# Fitting a nanobody to a RelE-family toxin

How do you grip a patch of protein where charged side chains, greasy ones and bare backbone sit side by side? That is the problem posed by this RelE-family toxin, from a Lactobacillaceae toxin-antitoxin system. A binder has to cover the nonpolar surface without leaving buried polar groups short of partners.

Target sequence: MEVNFYQAGCKNFFKKHVQQTDLIKSRITAAIDQERLTGMSKVKLASRHRVNGCPVYEFRLNLGKIGSARLAFTVANEQATVYFISSKLQKSSFSHDVERIIEKIC

Starting nanobody (VHH): QLQLVESGGGLVQAGGSMRLSCAASGSISGSVMGWHRQAPGKQRELVAAILSTLTYYDDSVKGRFTISRDNTKNTVYLQMNSLKVEDTAVYYCARTVFSSSGRQQYWGQGTQVTVSS

This is the structural model for those sequences.
């Protein structure tokens, strides 16, 4: 599926991994498609708030030597939008950052 | 309204093969399509799913069942080989989409598969 990256929420992460950007985007796309295949039953909500009515999902992704990342995204109409991605793995810190990004959109 | 119609169910002897079809009234391109089954007294369970070239199989059917689709005919297939008595169930086709309402599933009416020993 097509995956879009919200600039304000994703730019700092991709600046740290300029040479691996295409690989990371490909792995995120594959991970989102894999979760869609089983109905998103194993992913958590990133926030109680929605973006354009859509639930905001989150999961942790292992990127090998790059490390692990957590991302927040929506899925609708065969498109996904990643609103925030971070190497911060603590849930409370991640959730605060996501809600600050989402608040500016809504 | 999208409609899903299953066909191909029936009675088969253990060790036999059967192919189920699910005809959709509209495009299934880009959708997650799946087969679920419900045996008497049990919960409905996901058996197999397909999205583009990605497939999922429940461990109980891996190596015996194959899901496929033909987007030009808006049809999904389940090829069932080496059937066992425990495969006896009503088989349902499902389309799963994600929208502003979250996850939505559309179901067919089901087709009975009975595997006799």
């Amino acid at each position: 599926m097509e995956v879009n990256f919200y600039q304000a929420g994703c730019k700092n992460f991709f600046k740290k991994h300029v040479q691996q950007t295409d690989l990371i985007k490909s792995r995120i796309t594959a991970a989102i498609d894999q979760e869609r295949l089983t109905g998103m039953s194993k992913v958590k909500l990133a926030s109680r708030h929605r973006v354009n009515g859509c639930p905001v999902y989150e999961f942790r992704l292992n990127l090998g030597k790059i490390g692990s990342a957590r991302l927040a995204f929506t899925v609708a109409n065969e498109q996904a939008t990643v609103y925030f991605i971070s190497s911060k793995l603590q849930k409370s810190s991640f959730s605060h950052d996501v809600e600050r990004i989402i608040e500016k959109i809504c | 309204q999208l409609q899903l119609v299953e066909s191909g169910g029936g009675l088969v002897q253990a060790g036999g093969s059967m192919r189920l079809s699910c005809a959709a009234s509209g495009s299934i391109s880009g959708s997650v399509m799946g087969w679920h089954r419900q045996a008497p007294g049990k919960q409905r369970e996901l058996v197999a799913a397909i999205l583009s070239t990605l497939t999922y199989y429940d461990d109980s059917v891996k190596g015996r069942f194959t899901i496929s689709r033909d987007n030009t005919k808006n049809t999904v297939y389940l090829q069932m080989n080496s059937l066992k008595v425990e495969d006896t169930a009503v088989y349902y086709c499902a389309r799963t989409v994600f929208s502003s309402s979250g996850r939505q599933q559309y179901w067919g009416q089901g087709t009975q598969v009975t595997v006799s020993s």

Numbering runs sequentially along each chain, not by an antibody scheme. All structures and binding effects here are computed, not measured.

The site spans the toxin's helical residues D33 to T38, the following loop at G39 and M40, strand residues Y57 and V75, and nearby loops. The nanobody's CDR1 and CDR2 loops meet the helix, while CDR3 reaches toward the strands. Each variant is compared with the template, the best design so far.

## 1. S29N

Q: What happens when serine 29 in CDR1 becomes asparagine?

A: S29N leaves predicted binding about the same. The serine only grazes the toxin's E78, and the asparagine's amide finds no lasting partner. The template keeps S29.

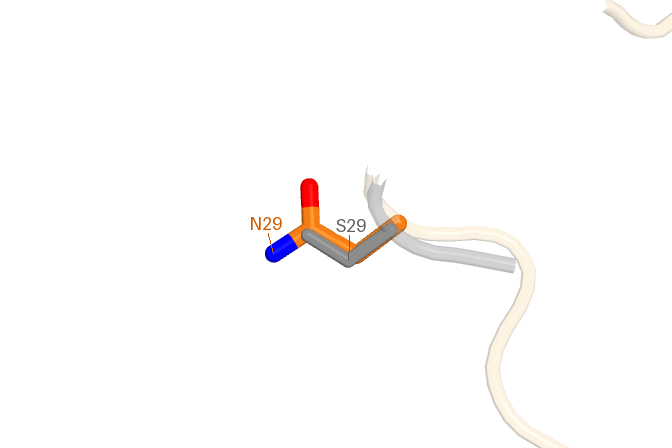
S29N, with no toxin residue near enough to draw; close-ups show the old side chain in gray, the new one in orange and toxin residues in blue. Only one of the repeated predictions is pictured each time, with dashes for its possible hydrogen bonds; the text counts only contacts that most of the models share.

## 2. V32Y

Q: How does tyrosine fare in place of CDR1's valine 32?

A: V32Y is expected to hurt badly. The valine rests against the toxin's R36 and L37, whereas the tyrosine variant cannot be placed reliably on the target. A large ring may simply not fit this close to the helix. V32 stays.

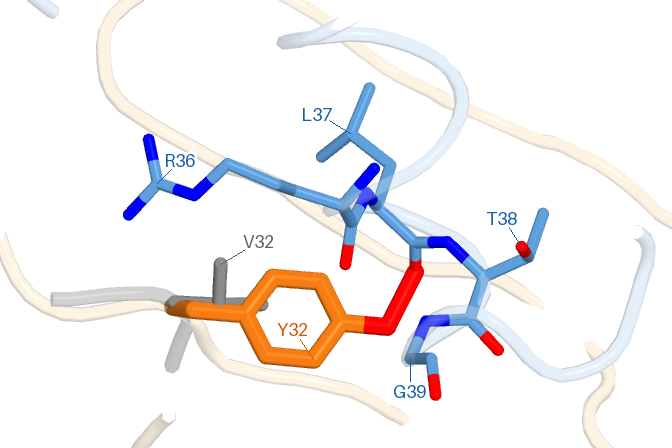
V32Y beside toxin residues R36, L37, T38 and G39.

## 3. S29T

Q: What does threonine do at position 29 of CDR1?

A: S29T is expected to make little difference. Threonine keeps the hydroxyl and adds a methyl, yet brushes the toxin's E78 as lightly as serine does. The template is unchanged.

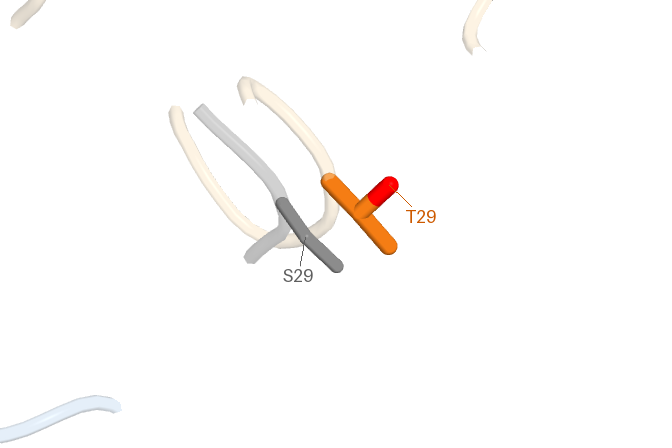
S29T, with no toxin residue close enough to show.

## 4. F98H

Q: What if CDR3's phenylalanine 98 becomes histidine?

A: F98H is expected to hurt. The phenylalanine lies against the toxin's R36, G39, M40 and V75, and its backbone hydrogen-bonds to that of N77. With histidine, the modelled arrangement becomes uncertain. A polar ring plausibly suits the greasy M40 and V75 less well, and the swap is dropped.

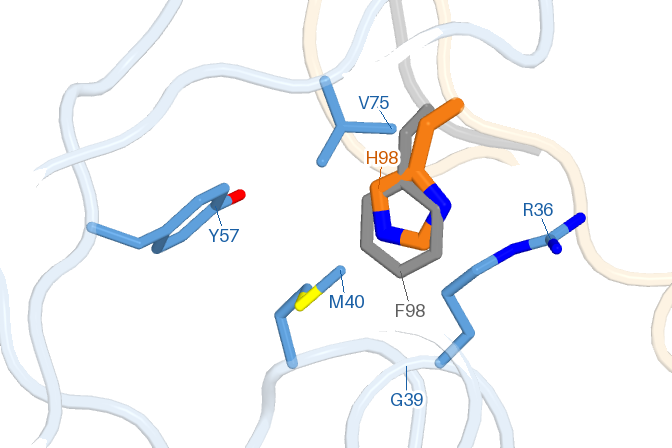
F98H among toxin residues R36, G39, M40, Y57 and V75.

## 5. F98I

Q: What if that same phenylalanine becomes isoleucine?

A: F98I is expected to help. Isoleucine keeps contact with the toxin's G39, M40 and V75 and picks up Y57, while giving up R36 and the N77 hydrogen bond. Elsewhere, the nanobody's framework residue L46 now meets toxin T38, and its L51 meets toxin L37. The branched hydrocarbon may let the whole binder settle differently against the helix. This variant becomes the template.

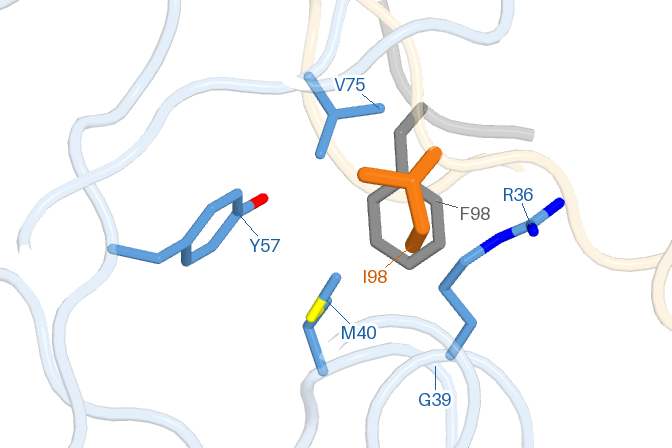
F98I with toxin residues R36, G39, M40, Y57 and V75.

## 6. I98Y

Q: How does tyrosine compare with isoleucine at this CDR3 position?

A: On this template, I98Y is expected to hurt. Tyrosine touches the toxin's R36, M40 and V75, hydrogen-bonds to the R36 backbone and restores the backbone link to N77, but loses G39 and Y57. The new bonds may not repay the lost packing and the cost of taking a hydroxyl out of water. The template retains I98.

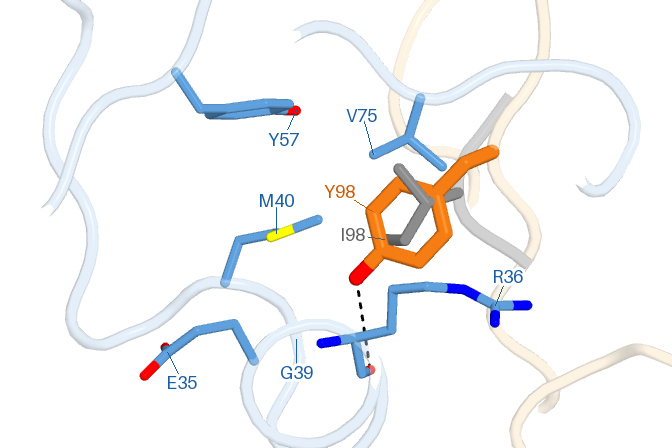
I98Y near toxin residues E35, R36, G39, M40, Y57 and V75.

## 7. R103P

Q: What comes of replacing CDR3's arginine 103 with proline?

A: The R103P swap is expected to help. Both residues sit against the toxin's G39, so the contacts do not explain the gain. Proline might steady the loop by restricting its backbone, or removing a positive charge might matter. P103 joins I98 in the template.

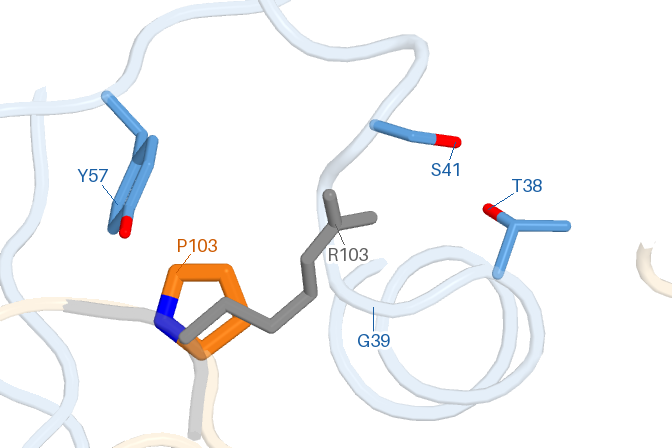
R103P beside toxin residues T38, G39, S41 and Y57.

## 8. S100V

Q: What is the effect of valine in place of serine 100 in CDR3?

A: Predicted binding holds roughly level with S100V. The serine skims the toxin's R50, G53, C54, P55, V75 and A76. Valine makes firmer contact with C54, and the nanobody's I98 gains a backbone hydrogen bond to toxin N77, but these bring no clear net benefit. S100 remains.

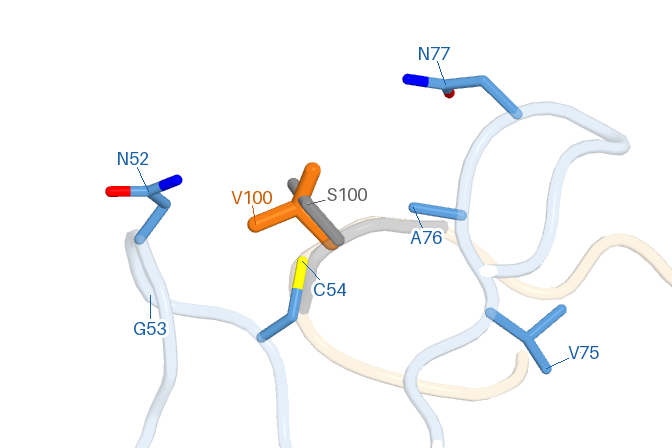
S100V with toxin residues N52, G53, C54, V75, A76 and N77.

## 9. V32W/S100Y

Q: What happens with tryptophan at CDR1 position 32 and tyrosine at CDR3 position 100?

A: Together, V32W/S100Y is expected to hurt severely. In the template, V32 nestles against the toxin's R36 and L37 while S100 makes only glancing contacts; the variant has no dependable binding geometry. Crowding at position 32 would agree with V32Y, although the two swaps cannot be separated here. Neither is kept.

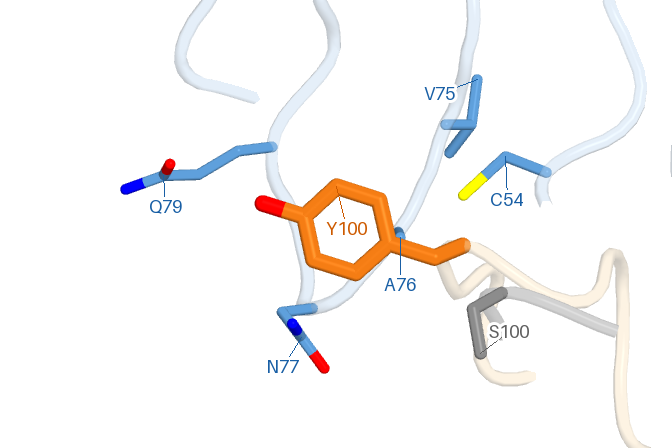
S100Y, with the variant laid onto the earlier design's pose, near toxin residues C54, V75, A76, N77 and Q79.

## 10. S100I

Q: How does isoleucine do at CDR3 position 100?

A: S100I is expected neither to help nor to hurt. Like valine, isoleucine turns serine's light touch into real contact with the toxin's C54, but extra hydrocarbon seems to earn little here. The template stands.

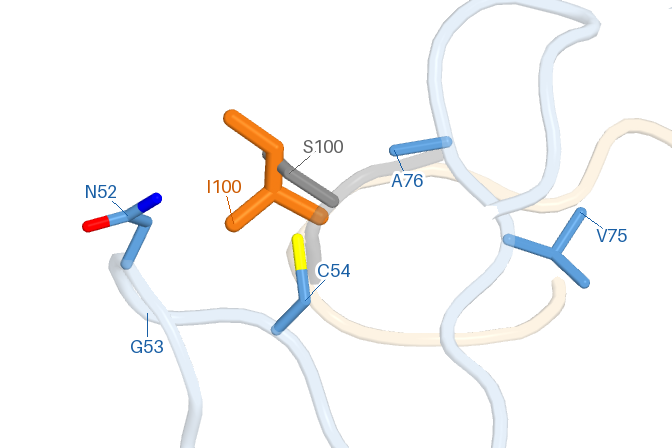
S100I beside toxin residues N52, G53, C54, V75 and A76.

## 11. S100M

Q: What about the long, flexible methionine at position 100?

A: No real change is predicted for S100M. Where serine only skims the surface, methionine leans on the toxin's C54, and its backbone hydrogen-bonds to R50. Ordering a flexible side chain may offset those gains. The template keeps serine.

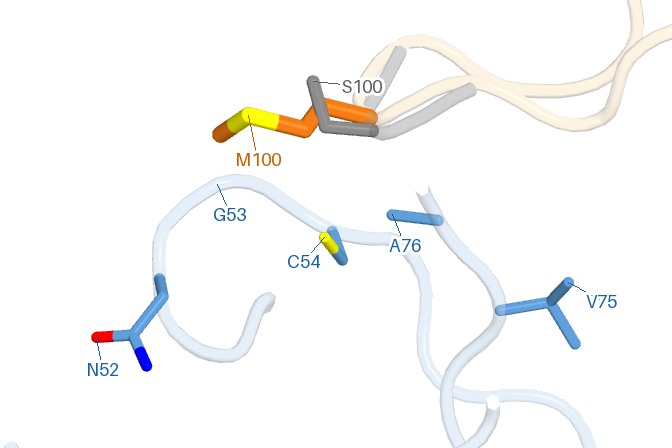
S100M near toxin residues N52, G53, C54, V75 and A76.

## 12. L51G/P103M

Q: What follows from glycine at CDR2 position 51 plus methionine at CDR3 position 103?

A: L51G/P103M is expected to hurt a great deal. The template's L51 spans the toxin's D33, R36 and L37, and its P103 touches G39; the variant's placement is too uncertain to read. Glycine removes a side chain from the helix contact, and both swaps could loosen their loops, so either or both may be responsible. The pair is discarded.

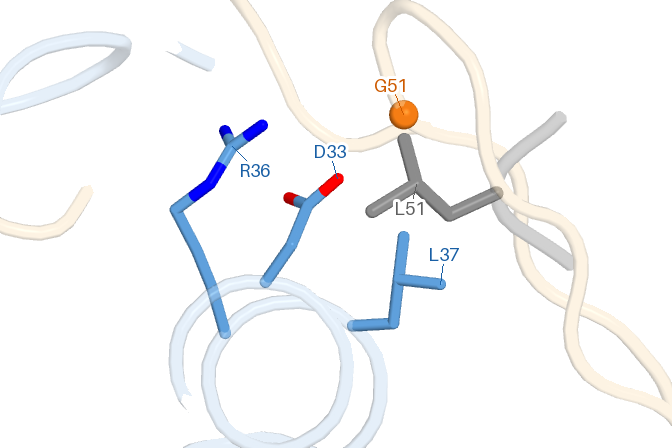
L51G facing toxin residues D33, R36 and L37.

## 13. L54T/I98T

Q: How does the design respond to threonine at both CDR2 position 54 and CDR3 position 98?

A: A large loss of binding is predicted for L54T/I98T. Beforehand, L54 lies against the toxin's D33, and I98 against G39, M40 and V75. Afterward, no trustworthy complex emerges. Both swaps replace hydrocarbon with something smaller and more polar, which probably weakens packing, though their shares are unknown. L54 and I98 stay.

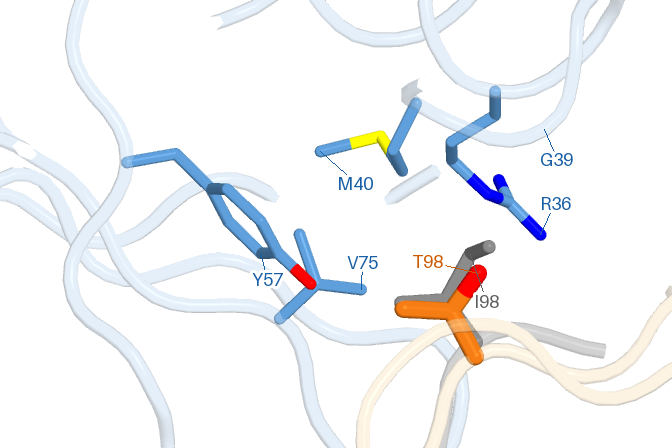
I98T among toxin residues R36, G39, M40, Y57 and V75.

## 14. I98F

Q: With P103 in CDR3, what does returning position 98 to phenylalanine do?

A: I98F is expected to be roughly neutral. The ring keeps isoleucine's contacts with the toxin's G39, M40 and V75, adding R36 and the N77 backbone bond. The nanobody's S100 also gains a backbone bond to toxin C54. Isoleucine was favored when position 103 was arginine, so the preference at 98 appears to depend on the rest of the loop. The template keeps I98.

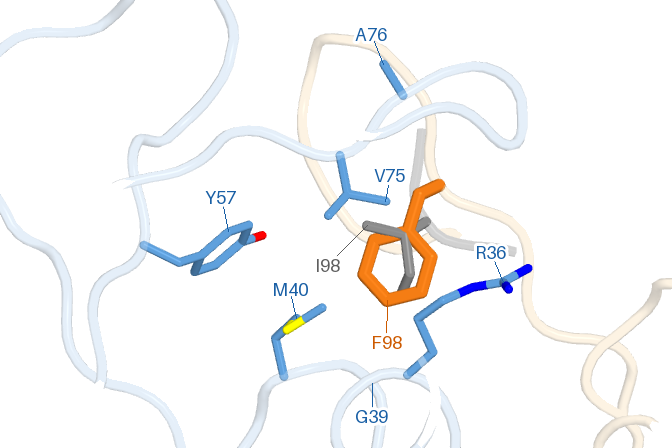
I98F with toxin residues R36, G39, M40, Y57, V75 and A76.

## 15. Y56N

Q: What if tyrosine 56 in CDR2 becomes asparagine?

A: Y56N is expected to hurt. Tyrosine covers the toxin's L37 and T38, while the shorter asparagine reaches only L37. The nanobody's L46, L51 and I98 also lose touch with toxin T38, L37 and G39, respectively. New contacts from CDR3 to the toxin's Y57, R50 and M40 apparently cannot make up for a looser hold on the helix. Y56 is retained.

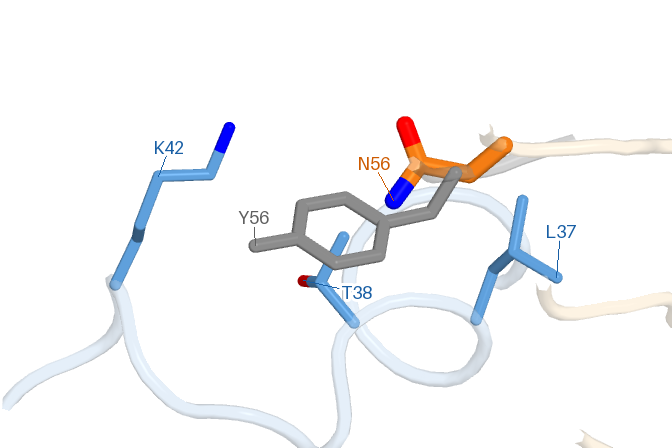
Y56N beside toxin residues L37, T38 and K42.

## 16. T96L/I98Y

Q: What happens when CDR3 takes leucine at 96 and tyrosine at 98?

A: As a pair, T96L/I98Y is expected to help. Threonine 96 grazes the toxin's G39, and leucine extends that faint contact to R36 and L37. Tyrosine keeps isoleucine's contacts with G39, M40 and V75, adds R36, and hydrogen-bonds to the backbones of R36 and G39, while its own backbone pairs with N77. Farther along CDR3, the backbones of S100 and S101 bond to toxin C54 and R50, respectively.

Leucine may help seat the tyrosine, which now engages G39 as it does not in variant 6. That variant also lacks P103, however, so the credit cannot go to T96L alone. Both swaps enter the template.

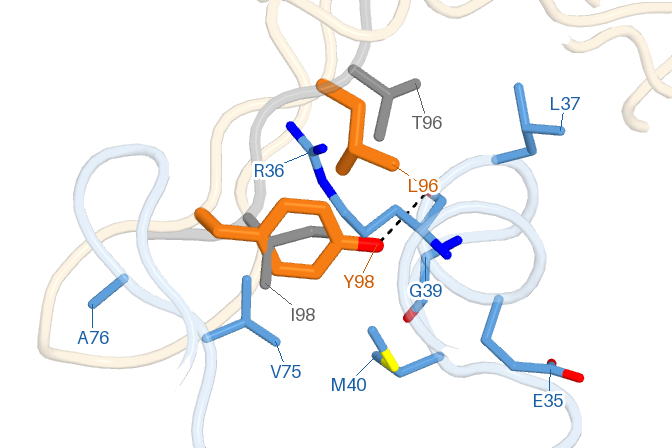
T96L/I98Y among toxin residues E35, R36, L37, G39, M40, V75 and A76.

## 17. S29I

Q: How does a nonpolar isoleucine fare at CDR1 position 29?

A: Predicted binding hardly moves with S29I. Serine's faint contact with the toxin's E78 goes, and isoleucine forms nothing stable in its place. The template keeps S29.

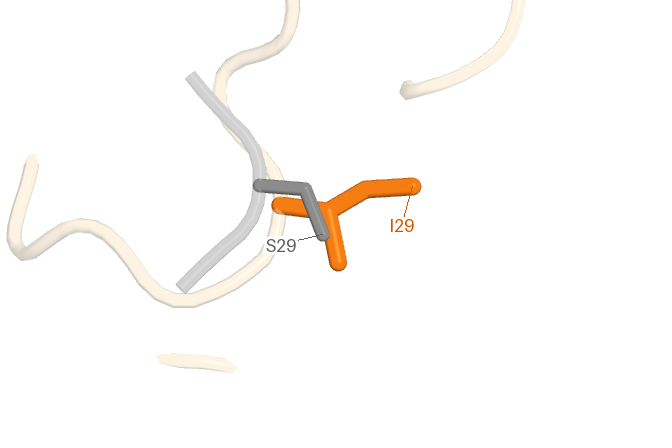
S29I, with no toxin residue within drawing range.

## The resulting design

The best design overall is variant 16, which carries T96L/F98Y/R103P relative to the start. It is predicted to bind far better than the starting nanobody, and its interface is modelled with confidence.

Final sequence: QLQLVESGGGLVQAGGSMRLSCAASGSISGSVMGWHRQAPGKQRELVAAILSTLTYYDDSVKGRFTISRDNTKNTVYLQMNSLKVEDTAVYYCARLVYSSSGPQQYWGQGTQVTVSS

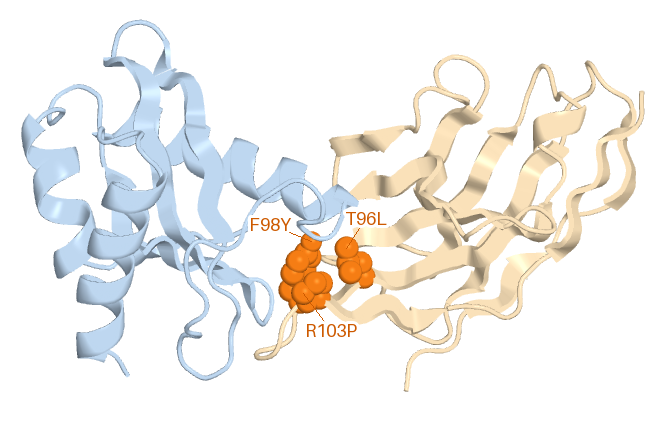
The whole final complex, with the toxin in pale blue, the nanobody in pale orange and the side chains that differ from the start as orange spheres.

## What this target wants from a binder

The predictions favor a largely nonpolar cover over the toxin's helix at D33, R36, L37 and T38. The nanobody supplies it with V32, L46, A49, L51, L54 and Y56, alongside a hydrogen bond from the G30 backbone to toxin R36. Position 32 does best compact, and position 56 prefers its aromatic ring to a short amide. Leucines at 51 and 54 look worth keeping, though that evidence comes from paired swaps.

In CDR3, position 98 calls for a substantial, mostly hydrophobic side chain against the toxin's G39, M40 and V75. Isoleucine and phenylalanine both serve. Tyrosine adds hydrogen bonds to the toxin's backbone, but comes out ahead only in the design that also has L96 and P103. Proline is favored over arginine at 103.

The swaps to avoid, by these predictions, are bulky aromatics at 32, smaller polar residues at 98 and anything that strips packing from the helix. Positions 29 and 100 tolerate every single swap tried without rewarding any, even when position 100 gains contacts.